# Designing a nanobody against Immunity protein 53

A loop glutamate stands out on the target, Immunity protein 53 from Bacillales, lying where the starting nanobody's CDR1 and CDR2 binding loops converge.

Target sequence: MRKYVKLEVPEVNIHPLRITEGWKVNYNNFFEIDPRNLEPDDDCWFMFTESLLQLYHEKSSITLDLGWNLDISPDGNYLVWIIKNMDWENPIHEFTSDNYKKVIEYIEFHLKQITFTW

Starting nanobody: EVQLVESGGGVVQPGGSLRLSCAASGFTFPQYGMYWYRQAAGIERELIAAIKKKGKKYYVDSVKGRFTISRDNSENTMYLQMNSLRAEDTGLYYCARDKELGGIPVELADLIWGQGTLVTVSS

The two are predicted to dock like this:
């Protein structure tokens, strides 16, 4: 069996990111769940996958991609890549943290920077 | 149309090596994690290795140290280098991709599958 198990999804909300002008949401499963508050056997860990949030800024051809780097595992971290021109081999920025609030700050900072630069 | 085509299977003696390939088309390959599964006769497909879109690799214990997963995004191809093969490695090997980005894929039906390539380890 894969490490993911189809469960009744917990009733949790998507984090209300401040997405600035020019960004398209390709998908968003970045929930209001702080991994630091979860016990290792918490069912919410099933919500932590490599593809949580992807935003695309067409004017600059920049993608911001957020995921959890060890699917379902409490030992993982958030991993943010900022990619220009779909060059997944050479991300222009990388940020990793298990800190939910730092990840939000990082994402929102770069969304604003890119909107106002391009 | 999404297509995954495995190749490189064959018959090999125990201790031998094979290299499997999974050629992908019809989607933006670099954006997806990719998986190798195998299916021995009479049992469910089992995950054996994964490579995530940001390069993280996973192996089940039974293949760790013997198999190496890799990807070449410029060729839209994933690979499995299989060394020190054992009789219990015999089976049909599938590559797979998540059906949707951003979903919570928890069942085998939540994947897109190739047709499989047969590996037989026997003397």
């Amino acid at each position: 069996m894969r490490k993911y198990v189809k469960l009744e999804v917990p009733e949790v909300n998507i984090h209300p990111l401040r997405i600035t002008e020019g960004w398209k949401v390709n998908y968003n499963n970045f929930f209001e769940i702080d991994p630091r508050n979860l016990e290792p056997d918490d069912d919410c860990w099933f919500m932590f996958t490599e593809s949580l949030l992807q935003l695309y800024h067409e004017k600059s051809s920049i993608t911001l991609d957020l995921g959890w780097n060890l699917d379902i595992s409490p030992d993982g971290n958030y991993l943010v890549w900022i990619i220009k021109n779909m060059d997944w081999e050479n991300p222009i920025h990388e940020f990793t943290s298990d800190n939910y609030k730092k990840v939000i700050e990082y994402i929102e900072f770069h969304l604003k920077q890119i909107t106002f630069t391009w | 149309e999404v297509q995954l085509v495995e190749s490189g299977g064959g018959v090999v003696q125990p201790g031998g090596s094979l290299r499997l390939s999974c050629a992908a088309s019809g989607f933006t390959f670099p954006q997806y994690g990719m998986y190798w599964y195998r299916q021995a006769a009479g049992i469910e497909r089992e995950l054996i290795a994964a490579i995530k879109k940001k390069g993280k690799k996973y192996y089940v214990d039974s293949v760790k140290g013997r198999f190496t997963i890799s990807r070449d995004n410029s060729e839209n191809t994933m690979y499995l280098q299989m060394n020190s093969l054992r009789a219990e490695d015999t089976g049909l090997y599938y590559c797979a991709r998540d059906k949707e980005l951003g979903g919570i894929p928890v069942e085998l039906a939540d994947l897109i599958w190739g047709q499989g390539t047969l590996v037989t380890v026997s003397s």

That glutamate is target Glu50. Target residues are always identified as such, and all others belong to the binder. Numbering is sequential along each chain, not an antibody scheme. Every structure and every rise or fall in binding here is computed, with no measurement to confirm it.

1. Would Q31N+P105Y hurt the starting design's hold on the target? No, it is predicted to help, and this mutant becomes the current lead. In CDR3, Pro105 rests on target Tyr4, whereas Tyr105 reaches target Phe46, Asp71 and Ile72, pairing backbones with the phenylalanine. In CDR1, Asn31 keeps the hydrogen bond to target Gln54 but leaves target Trp88. The aromatic ring's broader contact may explain the gain, though the swaps are not separated.

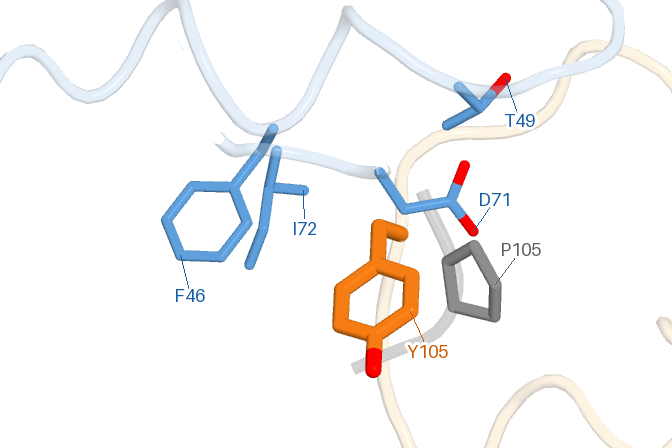
P105Y near target Phe46, Asp71 and Ile72, with the old binder overlaid on the new pose (old side chain gray, new orange, target blue). Here and below, any dashes link polar atoms that lie close in one sampled model; the discussion ignores those that don't recur across predictions.

2. Which way does binding move with T28I+L108E? Upward, by prediction, and both swaps are kept. Position 28 in CDR1 only grazes target Met86 either way, and position 108 in CDR3 has no lasting contact. Neighboring Glu107 gains contact with target Lys3 and Tyr4, so the benefit may be indirect.

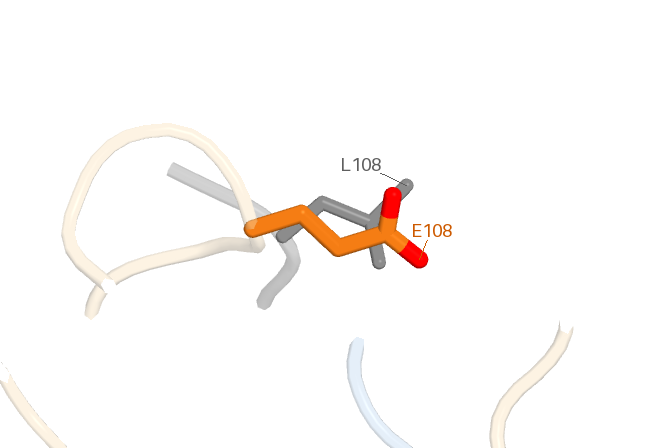
L108E, with no target residue close enough to draw.

3. True or false: K56R costs the current lead some binding? False; predicted binding is about the same, and the lead stays. Either side chain at this CDR2 position lies against target Leu70, and arginine finds no new partner in this pose.

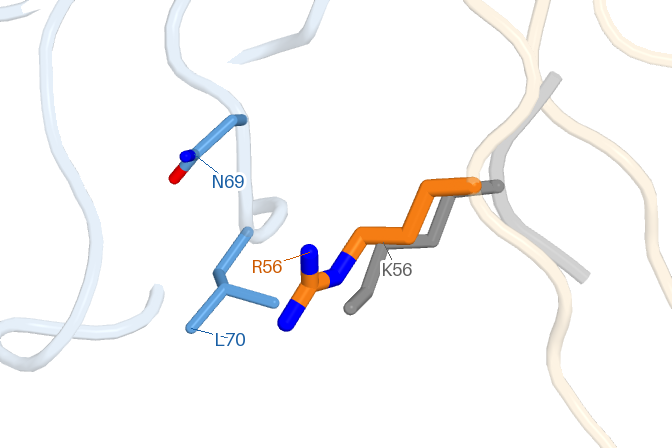
K56R beside target Asn69 and Leu70.

4. What does Y35T+E107L do to the interaction? It is predicted to loosen it greatly, and the mutant is dropped. Tyr35 in CDR1 lies against target Arg2 and hydrogen-bonds to it, which the shorter threonine does not. Leu107 still touches target Tyr4 and Val5, but cannot make glutamate's hydrogen bonds to the backbone of target Lys3 and Tyr4. Either loss could contribute.

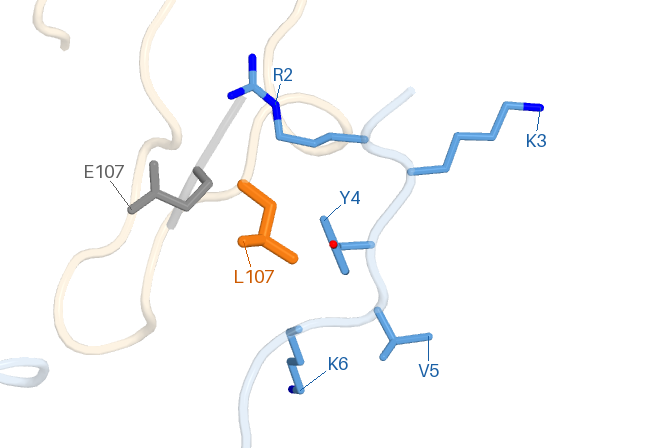
E107L along target Arg2 through Lys6.

5. Is binding stronger or weaker with N31Q+E107L? Weaker, in the model, so neither swap stays. Gln31 recovers contact with target Trp88, while Leu107 gives up the backbone hydrogen bonds and merely brushes target Lys3 and Tyr4. Leucine seems a poor partner for this stretch, although its effect is not isolated.

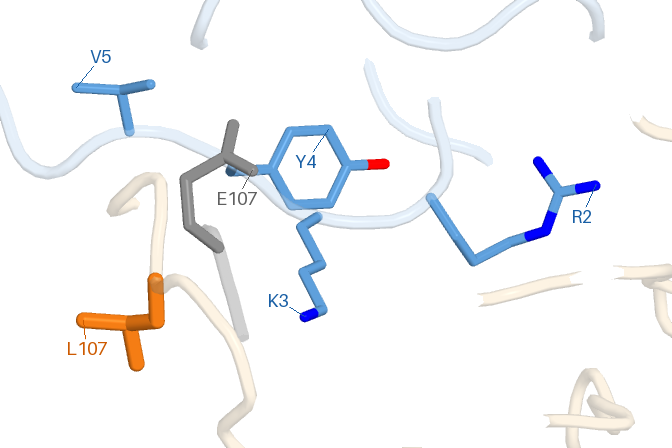
E107L along target Arg2 through Val5.

6. Verdict on Y105G+E107F? Predicted neutral, leaving the current lead in place. Gly105 loses all of the tyrosine's contacts, but Phe107 spreads over target Tyr4, Val5 and Lys6, and Ile104 picks up target Asp71 and Ile72. New packing in CDR3 may offset what is lost.

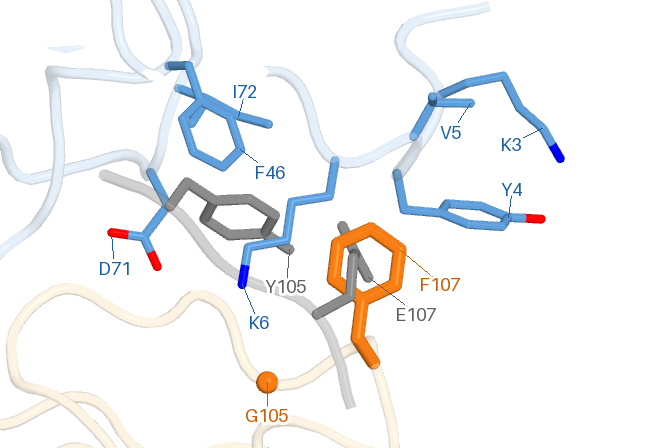
Y105G+E107F with target Lys3 through Lys6, Phe46, Asp71 and Ile72.

7. Would Y35G hurt how the binder sticks? Yes, it is predicted to hurt, so Tyr35 stays. Glycine abandons target Arg2, and target Glu50 loses its hydrogen bond with Gly33 and its salt bridge with Lys52. This lone swap suggests that the tyrosine both grips the arginine and supports nearby contacts.

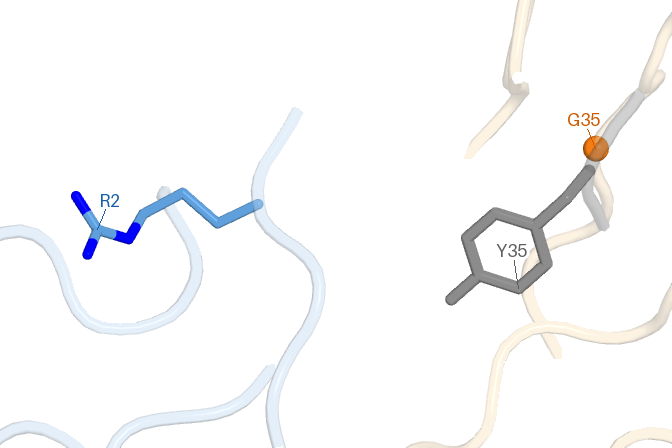
Y35G beside target Arg2.

8. In which direction does K52N move binding? Sharply downward, by prediction, and it is discarded. Lys52 in CDR2 forms salt bridges with target Glu50 and Asp71. Asparagine hydrogen-bonds to target Asn69 instead, and Lys53 loses its hold on target Glu50. A short, neutral amide apparently cannot replace a long cation between these acids.

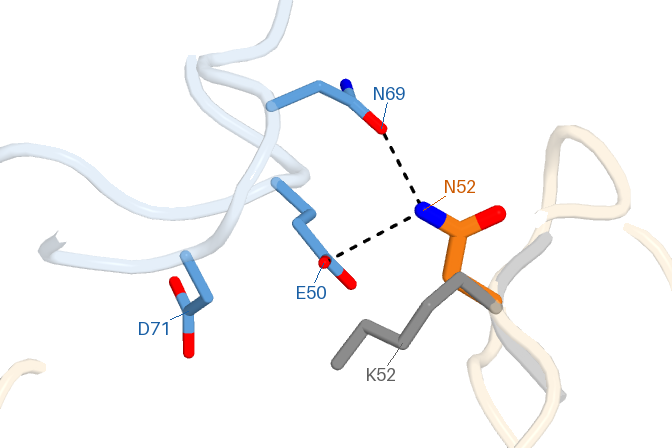
K52N among target Glu50, Asn69 and Asp71.

9. True or false: K53Y sacrifices binding? True, the predicted loss is large, and Lys53 stays. Tyrosine at this CDR2 position still hydrogen-bonds to target Tyr27 and Ser51, but the salt bridge to target Asp65 becomes a hydrogen bond. Its contact with target Glu50 disappears and the pose shifts. Lysine's charge and slim shape probably both matter.

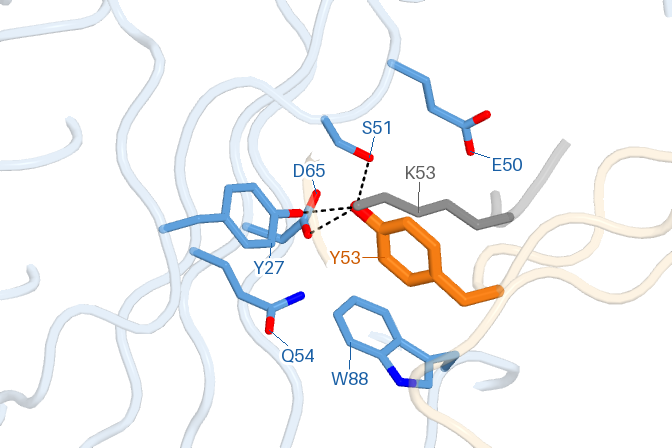
K53Y among target Tyr27, Glu50, Ser51, Asp65 and Trp88.

10. What does K54M do to the interaction? It is predicted to tighten it, and the mutant becomes the current lead. Lys54 in CDR2 pairs with target Asp65 while lying against target Leu79 and Trp81. Methionine gives up the salt bridge, keeps those hydrophobic neighbors and, in a shifted pose, adds target Glu50, Gly67 and Asn69. Its backbone also hydrogen-bonds to target Glu50. A flexible nonpolar chain likely fits here without the cost of stripping water from a charge.

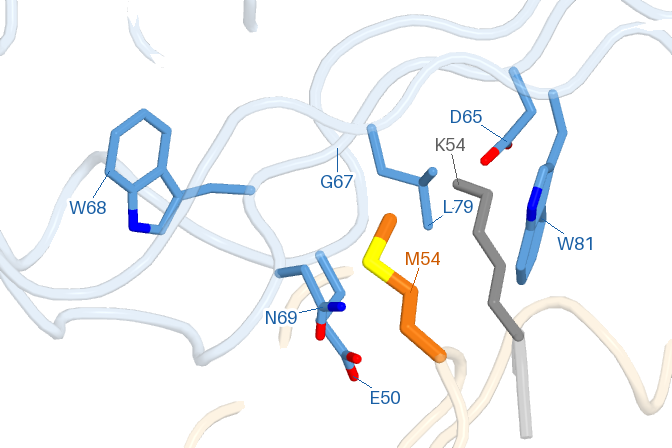
K54M among target Glu50, Asp65, Gly67, Asn69, Leu79 and Trp81.

11. Stronger or weaker with V106Y? Much weaker, as computed, so Val106 stays. In the current lead this CDR3 valine has no persistent contact, and tyrosine only skims target Lys3 and Tyr4. The contacts do not explain the drop.

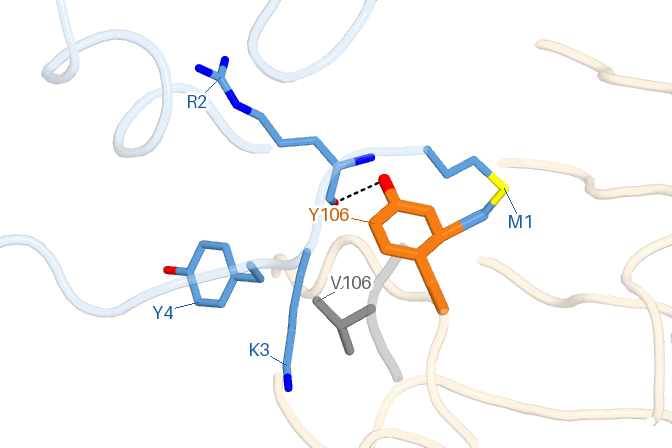
V106Y near target Met1 through Tyr4.

12. Verdict on K56R, now with Met54 present? Predicted beneficial, and it joins the current lead. Arginine keeps lysine's contact with target Leu70 and adds a salt bridge to target Asp71. The same swap is neutral in mutant 3, so the pose that comes with Met54 may bring the acid within reach.

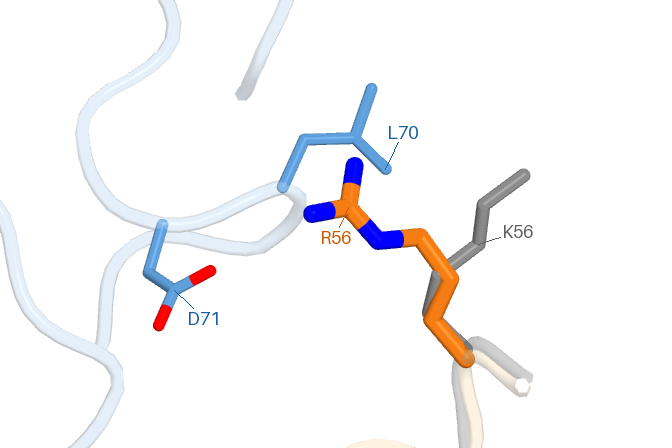
K56R beside target Leu70 and Asp71.

13. Would G102N+G103K hurt binding? Yes, it is expected to hurt badly, and both CDR3 glycines stay. Asn102 turns faint contacts with target Thr49 and Ser51 into hydrogen bonds, while Lys103 loses glycine's light touch on target Asp71. These contacts do not account for the loss; perhaps the loop needs backbone angles that glycine adopts most easily.

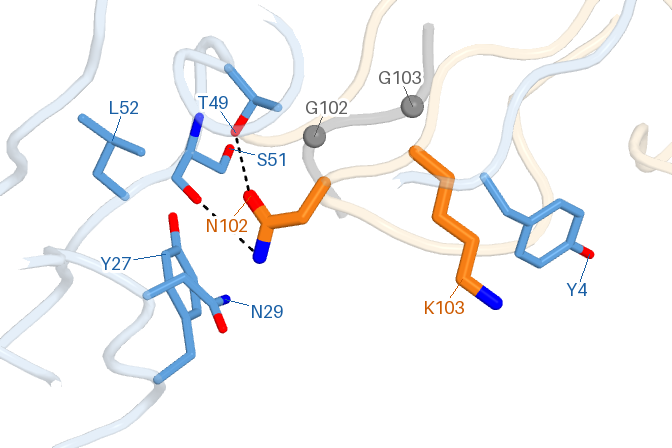
G102N+G103K near target Tyr27, Asn29, Thr49 and Ser51.

14. Which way does binding go with P30A+I104L? Steeply downward, in the model, and the mutant is dropped. Ala30 in CDR1 still meets target Trp88, but framework Asn73 no longer nestles against target Glu89. Leu104 in CDR3 keeps target Ile72 and trades target Phe46 for Thr49. Losing proline's rigidity, isoleucine's shape or both could be responsible.

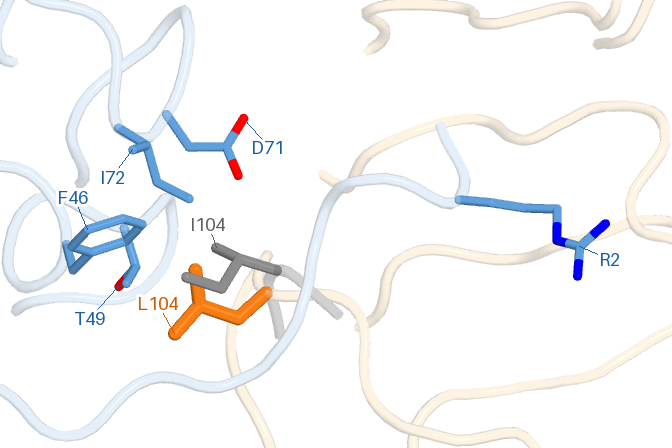
I104L near target Phe46, Thr49 and Ile72.

15. True or false: P30A+M54K costs binding? True, a great deal by prediction, so the current lead stands. Ala30 again touches target Trp88. Lys54 regains the salt bridge to target Asp65 but loses methionine's wider packing, and the pose shifts, costing Asn73 contacts with target Glu89. This agrees with mutant 10, though alanine may share the blame.

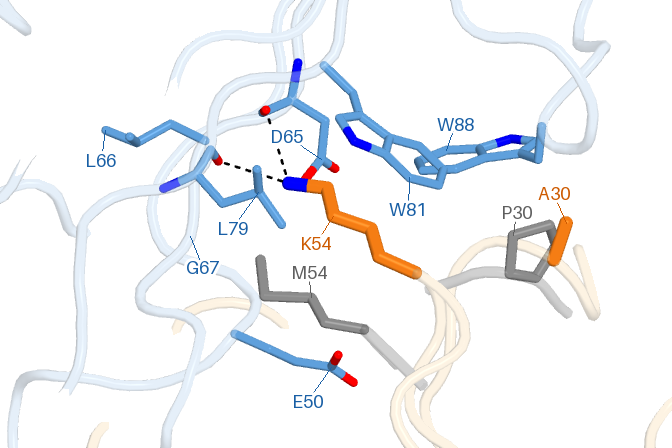
P30A+M54K with target Glu50, Asp65, Leu79, Trp81 and Trp88.

16. What does R56S+G102D do to the interaction? It is expected to loosen it, and neither swap is kept. Ser56 loses the salt bridge to target Asp71 and scarcely reaches target Leu70. Asp102 gains a hydrogen bond to target Thr49, but Ile104 leaves target Phe46 and Ile72. Both the lost charge and a disturbed CDR3 are plausible causes.

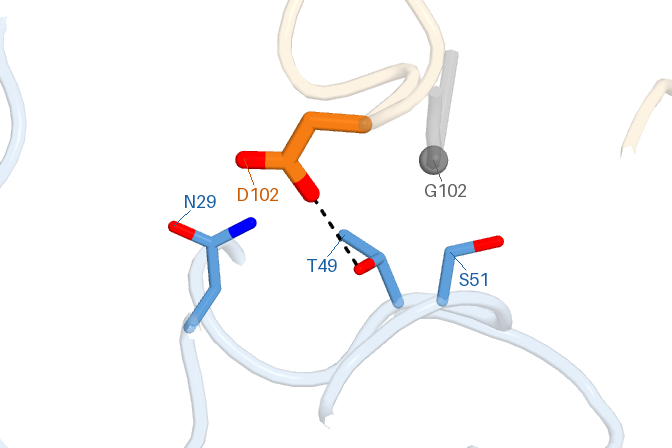
G102D near target Asn29, Thr49 and Ser51.

17. Is M54H stronger or weaker? Far weaker, by prediction, so Met54 stays. Histidine hydrogen-bonds to target Asp65 and retains target Leu79 and Trp81, but loses target Glu50, Gly67 and Asn69. As with lysine, engaging the acid seems a poor exchange for methionine's fit.

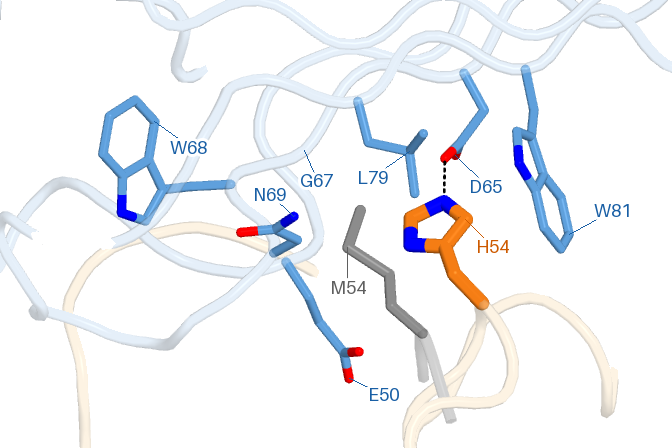
M54H among target Glu50, Asp65, Gly67, Asn69, Leu79 and Trp81.

18. Verdict on K53G+L101H? Predicted to be highly detrimental, and it is discarded. In the current lead, Lys53 links target Tyr27, Glu50, Ser51 and Asp65, and Leu101 in CDR3 leans on target Tyr27. The mutant cannot be placed reliably, so its contacts are unknown. Losing the lysine is a likely cause given mutant 9, but histidine may contribute.

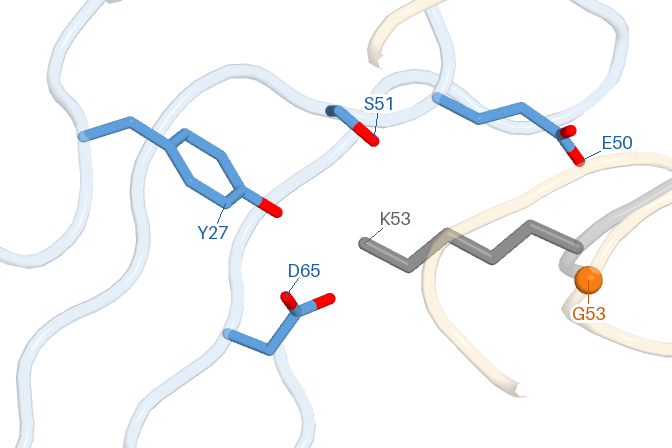
K53G overlaid on the earlier design's pose, with target Tyr27, Glu50, Ser51 and Asp65.

The best design overall is mutant 12, carrying T28I+Q31N+K54M+K56R+P105Y+L108E. It is predicted to bind far better than the start, and its interface is modelled with confidence.

Final nanobody: EVQLVESGGGVVQPGGSLRLSCAASGFIFPNYGMYWYRQAAGIERELIAAIKKMGRKYYVDSVKGRFTISRDNSENTMYLQMNSLRAEDTGLYYCARDKELGGIYVEEADLIWGQGTLVTVSS

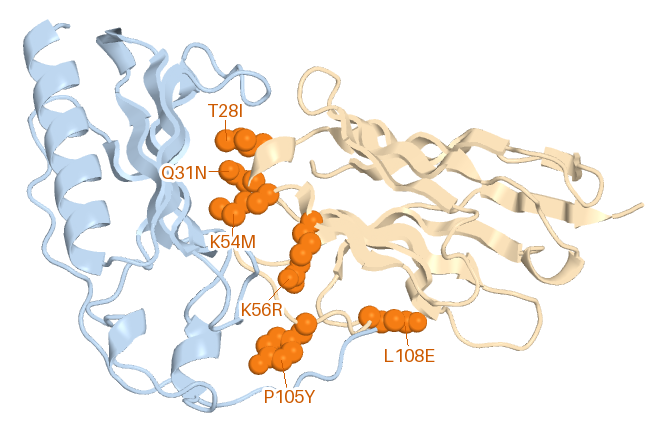
The final complex, with the target pale blue, the binder pale orange and side chains that differ from the start as orange spheres.

Against this target, the predictions favor an interface carried by CDR2. Long, positive side chains suit positions 52, 53 and 56, facing target Glu50, Asp65 and Asp71. Position 54 prefers flexible, nonpolar methionine against target Leu79 and Trp81, and arginine's advantage at 56 appears only alongside it.

Around that core, the favored design sets Pro30 on target Trp88, Asn31 at target Gln54 and Asn73 at target Glu89. CDR3 supplies hydrophobic and aromatic packing: Leu101 on target Tyr27, Ile104 on target Phe46 and Ile72, and Tyr105, which ends up along target Tyr4 through Lys6.

The predictions disfavor replacing Lys52 or Lys53, putting lysine or histidine at 54, shrinking Tyr35 or placing tyrosine at 106. Paired swaps also caution, less specifically, against alanine at 30, leucine at 107 and replacing the glycines at 102 and 103, even when new hydrogen bonds appear.